# Side-chain replacements in a nanobody against ribosomal protein uL18

The target, bacterial large ribosomal subunit protein uL18 (possibly one domain of it): MSTRLIKKNRSKKKLDYDQHVVVVYRSNKNIVAQLIEPKTKKTLATANSYQEKGTKIERSTKVGLKMADIIKKKKITKVLFDRNGYLYHGRVKALAESIRENNVNI

The starting binder, a nanobody numbered sequentially along its chain: QVQLQESGGGLVQAGGSLRLSCAASGNLDDLILMGWYRQAPGKEREFVAGIMLLDGPSYADSVKGRFTISRDNAKNTVYLQMNSLKPEDTAVYYCAVILIDRGGPRDIYEYWGQGTQVTVSS

This is the structural model for those sequences.
């Protein structure tokens, strides 16, 4: 089992509790965030970078902004961030910090 | 695996219309986005239009009001109706399908078509 897969499984276990979760998925050029309902594990919303312009970091910040707006519109006050085994830096960090800076408790 | 087949490109005079289609085969249960990008000679590939599974359509500013994206879920096909075409719309148009595998390796999967040429003469 690869090191990232082990980290992915560990991250998932930490966030399996009764909380809304923002999970991130990253490709070489793009990033996706999904809002997951607790208990049901249903995807409530998705924000992605495929339609955004700018640097990879700028596009990741825009994904975070879109996700924050969705979370606030759904009246959700706190979410847990699932790094999905990625290190907390670069695009992943930019996305999460954008959510926090837009008044979501993450 | 997902396979994409694009069609509908061609040559058209400015002001004309074309309809692109992209049929996707394979398992699309984890689909998050179906859409279109384009690449003109000497330029980078740019987003044109897309449909997210949980949201409605989205468009690049340059095509809003002229292009309409739609999806036939039964056929797993996305369409791009292109009206009021301009020479600036000349490009190779690529279909894109993006999946998230939440249950398995929790990865993103990106599939691209081979591209279809759209040429708008003045």
């Amino acid at each position: 089992m690869s090191t990232r897969l082990i980290k992915k499984n560990r991250s998932k276990k930490k966030l399996d509790y009764d909380q809304h979760v923002v999970v991130v998925y990253r490709s070489n050029k793009n990033i996706v965030a999904q809002l997951i309902e607790p208990k049901t594990k249903k995807t409530l919303a998705t924000a992605n970078s495929y339609q955004e312009k700018g640097t990879k970091i700028e596009r990741s910040t825009k994904v975070g902004l879109k996700m924050a707006d969705i979370i606030k519109k759904k009246k959700i006050t706190k979410v847990l961030f699932d790094r999905n085994g990625y290190l907390y830096h670069g695009r992943v960090k930019a996305l999460a910090e954008s959510i926090r800076e837009n008044n979501v408790n993450i | 695996q997902v396979q994409l087949q694009e069609s509908g490109g061609g040559l058209v005079q400015a002001g004309g219309s074309l309809r692109l289609s992209c049929a996707a085969s394979g398992n699309l249960d984890d689909l998050i986005l179906m859409g279109w990008y384009r690449q003109a000679p000497g330029k980078e590939r740019e987003f044109v239009a897309g449909i997210m599974l949980l949201d409605g359509p989205s468009y690049a500013d340059s095509v809003k009001g002229r292009f309409t994206i739609s999806r036939d879920n039964a056929k797993n096909t996305v369409y791009l109706q292109m009206n009021s075409l301009k020479p600036e719309d000349t490009a190779v148009y690529y279909c894109a399908v993006i999946l998230i595998d939440r249950g398995g390796p929790r990865d993103i999967y990106e599939y691209w078509g081979q591209g279809t040429q759209v040429t708008v003469s003045s």

The site spans several target strands, their loops and an N-terminal helix. The binder's CDR3 lies across the strands, with I100 against target Y25, V32 and Q34, and I108 alongside. Binder R106 forms a salt bridge with target D82, and binder D107 pairs with target R4 and K8. Binder L54, in CDR2, rests on target T43 and A45, while several binder side chains surround target Y50.

None of these binders has been made or tested; all structures and binding effects are computed. Each mutant is built from, and compared with, the best design so far. Replacements always refer to the binder.

## I98L + I100L + D107Q + I108L

In the model, I98L + I100L + D107Q + I108L is a large loss for binding. No reliable pose emerges, so the new contacts are unknown. The three CDR3 isoleucines originally pack on the target's strands and Y50. Leucine has the same volume but branches differently, and glutamine lacks the charge that pairs with target R4 and K8. Any of these changes could contribute.

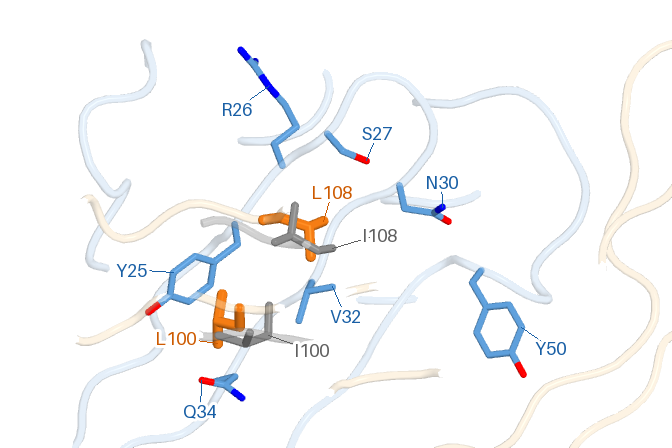
I108L and I100L near target Y25, V32 and Y50, with old side chains gray, new ones orange and target residues blue. Only one of the repeated predictions is pictured each time, with dashes for its possible hydrogen bonds; the text follows the consensus of the predictions, so the two can differ.

## D101Y + R102F

D101Y + R102F makes for a much worse predicted binder, with no dependable pose. In CDR3, D101 has no steady contact to lose, but R102 hydrogen-bonds to target T43 and the backbone of target K41. Phenylalanine cannot do this, and two new rings may also crowd the loop.

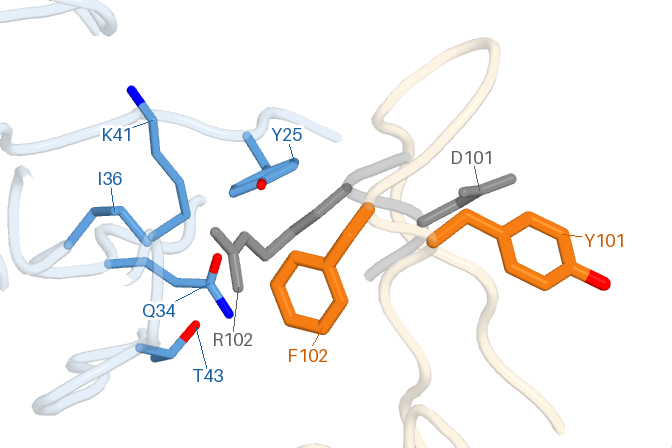
R102F and D101Y with target Q34, K41 and T43.

## I32V + L54F + D55E + I100L

The I32V + L54F + D55E + I100L mutant is predicted to bind more favorably than the starting design. F54 extends the leucine's contacts with target T43 and A45 to L44 and T46, suggesting that a flat ring suits this surface. The longer E55 reaches target K66 for a salt bridge. In CDR1, the smaller binder V32 trades target V32 and T46 for N48, while L100 keeps the isoleucine's partners.

No single replacement can be credited, and all four are carried forward. I100L, also present in the first mutant, is evidently tolerable in this combination.

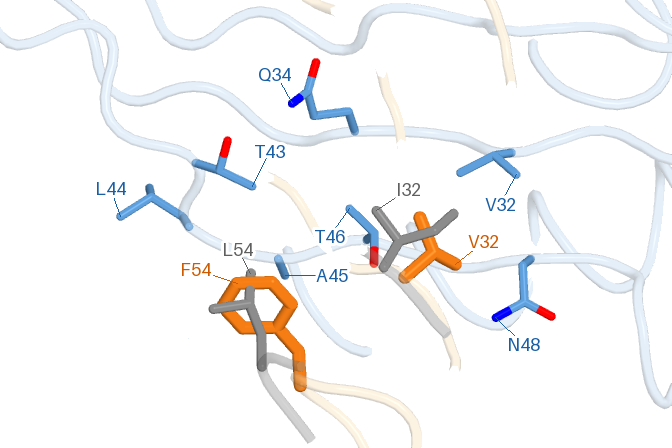
L54F and I32V with target V32, T43 to T46, and N48.

## F54L + D107Y

For F54L + D107Y, the computed effect on binding is unfavorable. Back at leucine, position 54 retains only target A45. Y107 packs on and hydrogen-bonds to target R4 but gives up the salt bridges to R4 and K8. Reduced surface coverage and lost charge pairing are both plausible costs.

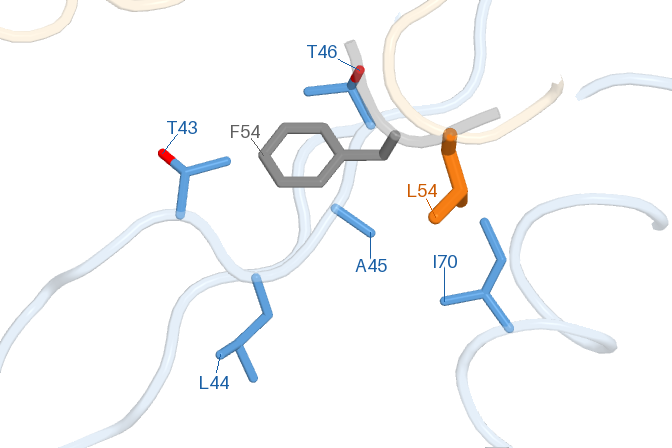
F54L beside target T43 to T46 and I70.

## D30N + M52Q + S58L + D107E

D30N + M52Q + S58L + D107E is a predicted gain for binding. In CDR2, Q52 exchanges methionine's packing on target Q51 for a hydrogen bond to target N48. L58 now packs on that glutamine, where serine had no steady contact.

There are losses too. N30, in CDR1, drops the hydrogen bond to target T43, and E107 only grazes target Y25 instead of pairing with R4 and K8. Binder E55 leaves target K66 for I70. The new CDR2 contacts may outweigh these lost interactions. All four replacements are kept.

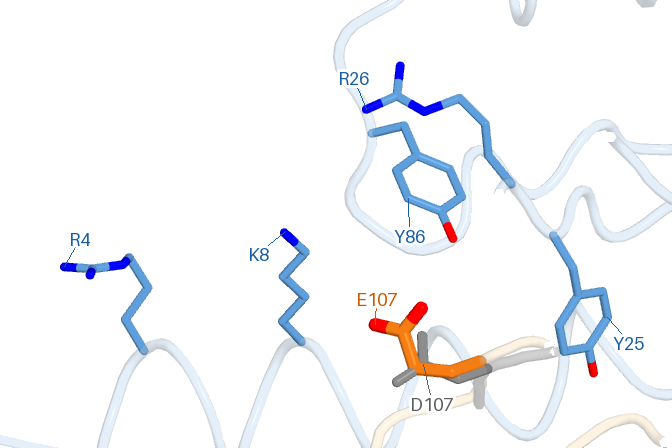
D107E with target R4, K8 and Y25.

## Q52E + L58R + G103R + I108V

Against the target, Q52E + L58R + G103R + I108V makes for a worse binder in the model. E52 hydrogen-bonds to target N48 and Q51, but R58, while still packing on Q51, brings positive charge close to target K66. R103, like the glycine, finds no steady partner. The shorter V108 touches target S27 in place of Y25, R26 and V32. Repulsion and poorer packing may offset the added hydrogen bonding.

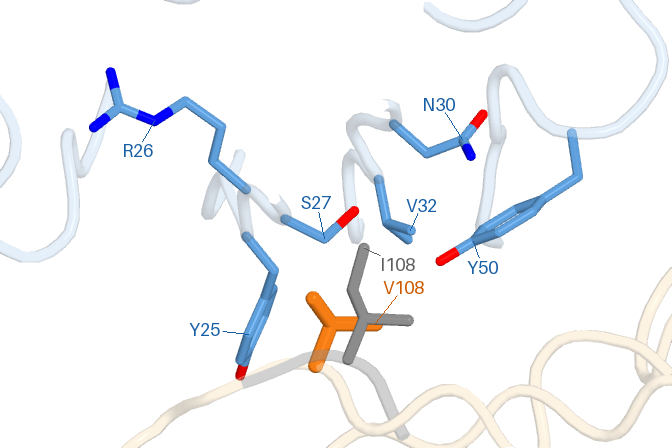
I108V with target Y25, R26, S27 and V32.

## L58D + Y59T + D101S + R106H

The L58D + Y59T + D101S + R106H mutant is predicted to bind far less favorably than the best design so far, and its pose shifts. D58 still packs on target Q51, T59 loses a marginal contact there, and S101 skims target Y25 as aspartate did. The clearest change is at 106. Arginine pairs with target D82 and hydrogen-bonds to N84, whereas histidine, shorter and mostly neutral, holds neither.

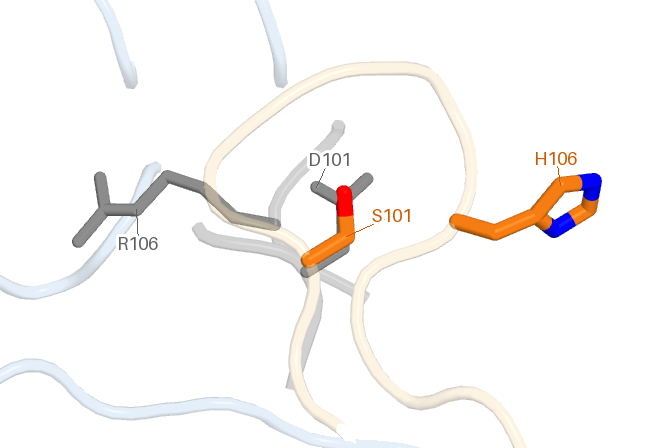
R106H and D101S, with the old binder laid onto the new pose and no target residue close enough to draw.

## Y59F + L100D

The predicted effect of Y59F + L100D is strongly unfavorable, and the model finds no convincing pose. Y59F removes a hydroxyl from a CDR2 residue that only brushes target Q51. L100D seems the likelier cause: it puts a carboxylate where leucine packs on target Y25, V32 and Q34, and shielding a charge from water is costly.

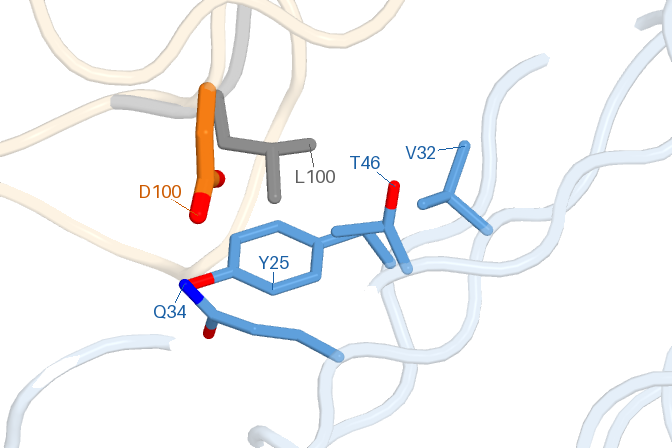
L100D with target Y25, V32 and Q34, the mutant laid onto the earlier design's pose.

## E55Y + Y59L + L100F + R106E

By computation, E55Y + Y59L + L100F + R106E is a large loss for binding. In a shifted pose, Y55 adds target K66 to its contact with I70, F100 spreads onto target V23 and V24, and L59 has no steady partner. E106 reverses the charge that complemented target D82 and only grazes Y25. Broader aromatic packing apparently cannot compensate.

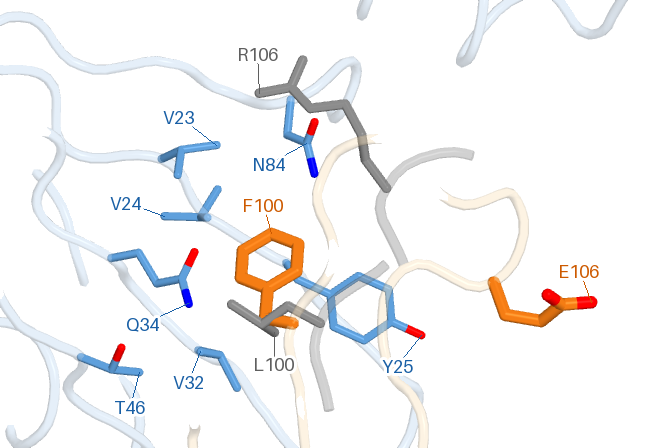
L100F and R106E with target V23 to Y25, V32, Q34 and N84.

## V32F + F54D + D101N + E107S

V32F + F54D + D101N + E107S is expected to make a much worse binder. The pose moves, and new contacts appear: F32 reaches target T46 and Y50, the N101 backbone hydrogen-bonds to target N84, and S107 bonds to target Y86 and the R26 backbone. However, D54 hardly meets the surface that phenylalanine covered, and binder R102 displaces R106 as the partner of target D82. The new contacts may reflect a less suitable arrangement overall.

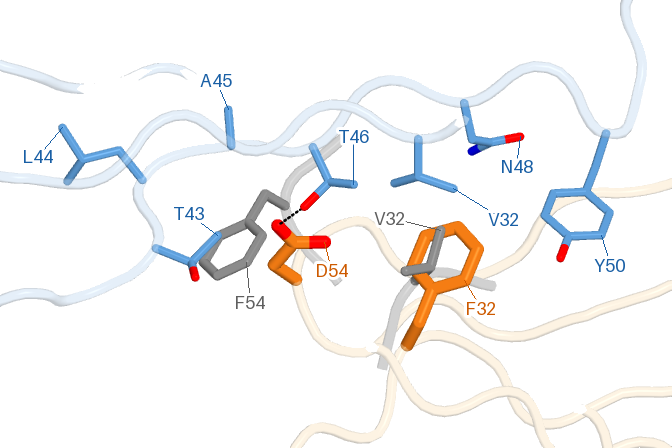
V32F and F54D with target T43 to T46, N48 and Y50.

## L33P + F54V + Y59N + L100V

In simulations, the L33P + F54V + Y59N + L100V mutant is predicted to bind far less favorably, without a trustworthy pose. Proline constrains the CDR1 backbone where L33 meets target Y50, and the valines shorten two side chains that pack on the target's strands. Y59 has little contact to lose. Weakening several packing sites together is a plausible explanation.

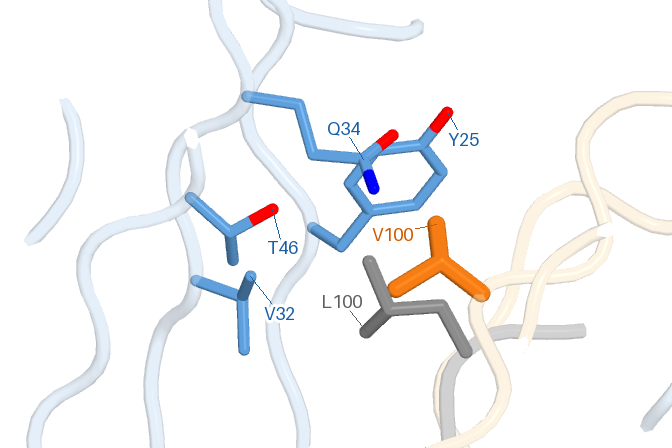
L100V with target Y25, V32, Q34 and T46.

## L33F + Y59E + L100F + I108S

L33F + Y59E + L100F + I108S is also judged strongly unfavorable by the model, which cannot place it reliably. The phenylalanines add bulk beside target Y50 and Y25, E59 adds peripheral charge, and serine removes most of the nonpolar side chain lying on target Y25, R26 and V32. Either crowding or lost packing could be responsible.

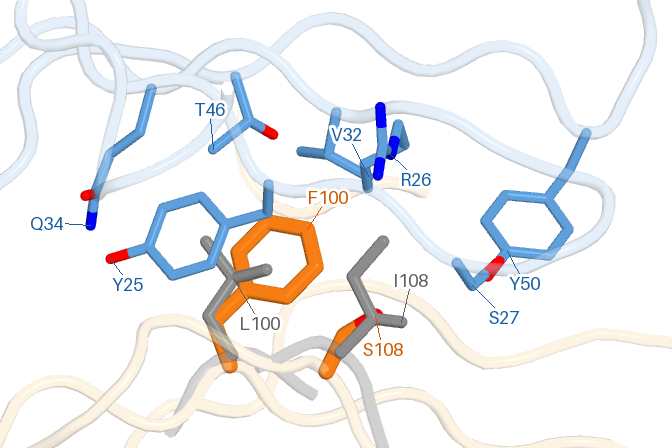
I108S and L100F with target Y25, V32 and Y50, the mutant laid onto the earlier design's pose.

## R106V + I108L

R106V + I108L is a large predicted loss for binding. L108 keeps the isoleucine's partners and adds target S27, but V106 holds neither target D82 nor N84. Elsewhere, binder Q52 releases target N48, and binder L33 leaves target Y50. Losing the arginine may loosen the interface well beyond CDR3.

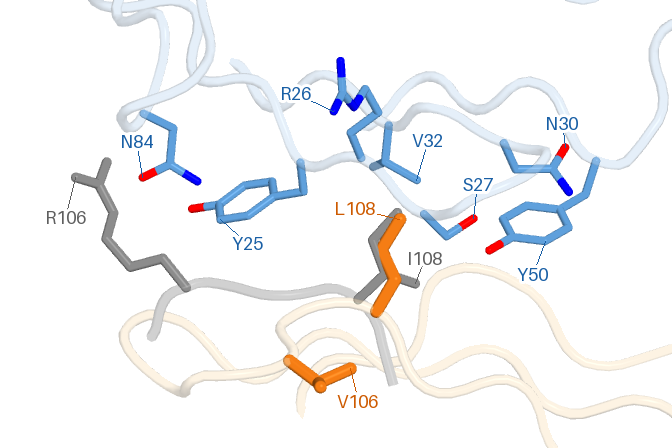
I108L and R106V with target Y25 to S27, V32 and N84.

## L53E + R102I

L53E + R102I makes for a better predicted binder. Position 53, in CDR2, has no steady contact before or after. I102 gives up the hydrogen bond to the target K41 backbone and only lightly touches target Y25 and Q34, so direct contacts do not explain the gain.

Nearby, binder E107 forms salt bridges with target R4 and K8, and the binder P105 backbone hydrogen-bonds to K8. Both replacements make the binder more negative, which may suit this lysine- and arginine-rich target. Both are carried forward, and they show that arginine at 102 is dispensable here.

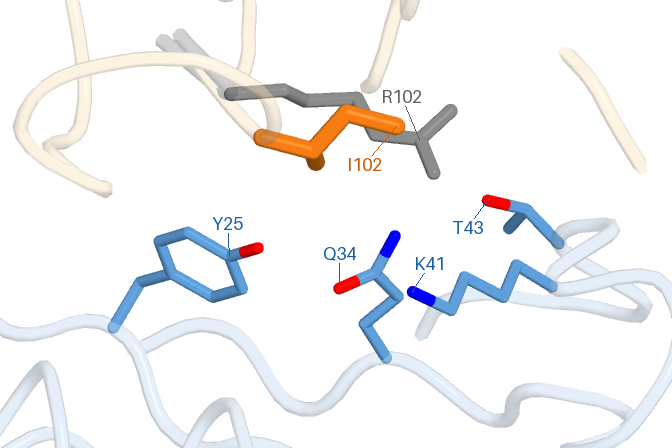
R102I with target Y25, Q34, K41 and T43.

## Y59D + L100Y

The Y59D + L100Y mutant is expected to bind less favorably than the best design so far. D59 loses a glancing contact with target Q51. Y100 retains target Y25 and Q34, adds T46 and hydrogen-bonds to T43, but leaves target V32. The compact leucine may fit that nonpolar spot better, although the change at 59 could also matter.

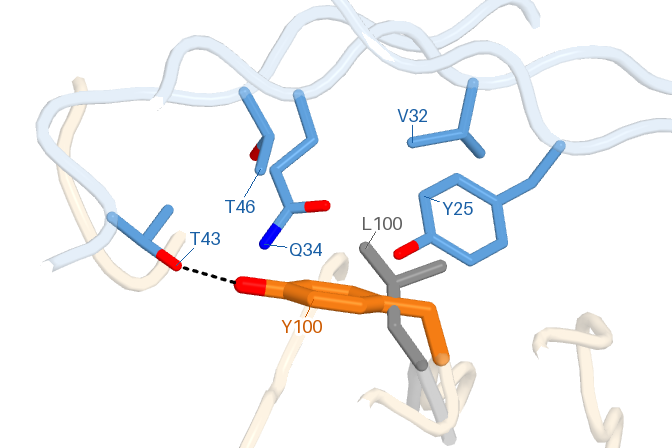
L100Y with target Y25, V32, Q34, T43 and T46.

## F54N + I98E + L100H + R106Q

For F54N + I98E + L100H + R106Q, the computed verdict is strongly unfavorable, with no credible pose. Polar side chains replace the packing residues on target T43 to A45, Y50 and V32, while glutamine cannot form a salt bridge with target D82. Too much changes to single out a cause.

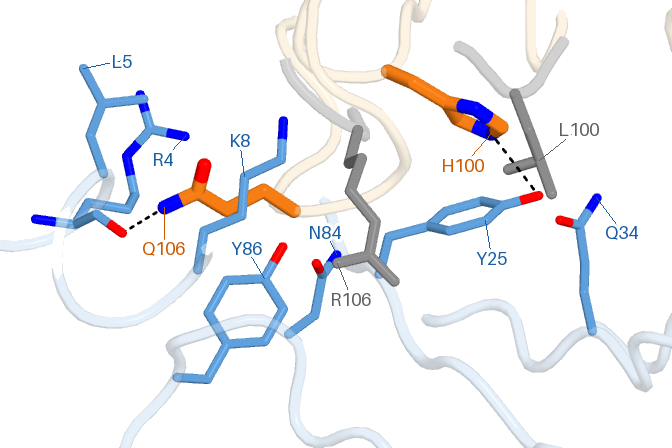
R106Q and L100H with target K8, Y25, Q34 and N84.

## Q52K + R106L

In the model, Q52K + R106L is a large loss for binding. K52 exchanges the hydrogen bond to target N48 for a position near the like charge of target K66. L106 loses target D82 and N84 and finds no new partner. Both changes plausibly hurt.

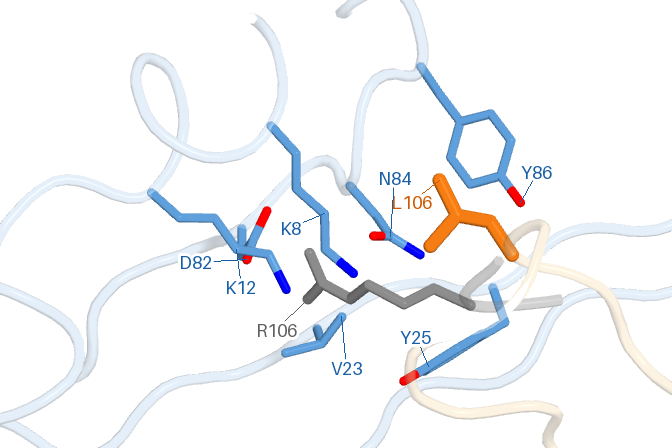
R106L with target K8, K12, D82 and N84.

## What this target wants from a binder

The best design overall carries D30N + I32V + M52Q + L53E + L54F + D55E + S58L + I100L + R102I + D107E. It has a confidently modelled interface and is predicted to bind far better than the starting design.

Its sequence: QVQLQESGGGLVQAGGSLRLSCAASGNLDNLVLMGWYRQAPGKEREFVAGIQEFEGPLYADSVKGRFTISRDNAKNTVYLQMNSLKPEDTAVYYCAVILLDIGGPREIYEYWGQGTQVTVSS

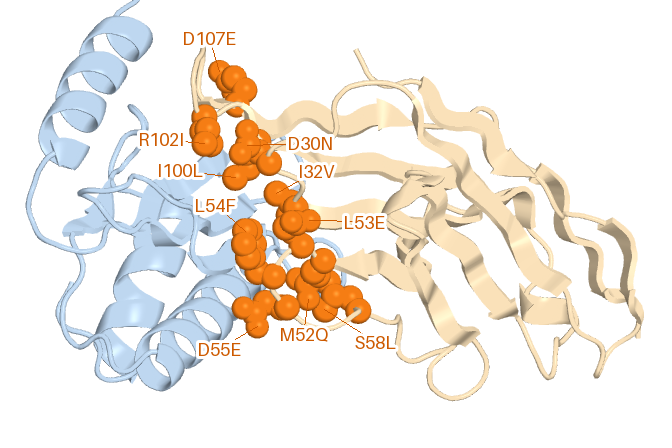
The final complex, with the target pale blue, the binder pale orange and side chains that differ from the start as orange spheres.

The predictions favor arginine at binder position 106, where its length and charge suit target D82 and N84. Every mutant lacking it fares far worse, although each carries other replacements too. An acidic residue at 107 complements target R4 and K8, but that pairing comes and goes among the improved designs.

Across the target's strands, the predictions favor nonpolar packing: binder F54 on target T43 to A45, binder L100 on target Y25, V32 and Q34, and binder I108 on target Y25, R26 and V32. Binder L33, Y37, F47, I98 and E110 surround target Y50. Beside them, binder Q52 hydrogen-bonds to target N48, and binder L58 packs on target Q51.

The modelled outcomes argue against positive charge at binder positions 52 and 58, near target K66, against smaller or polar side chains at 54 and 108, and against polar, smaller or aromatic ones at 100. Because replacements always come in groups, these preferences remain inferences.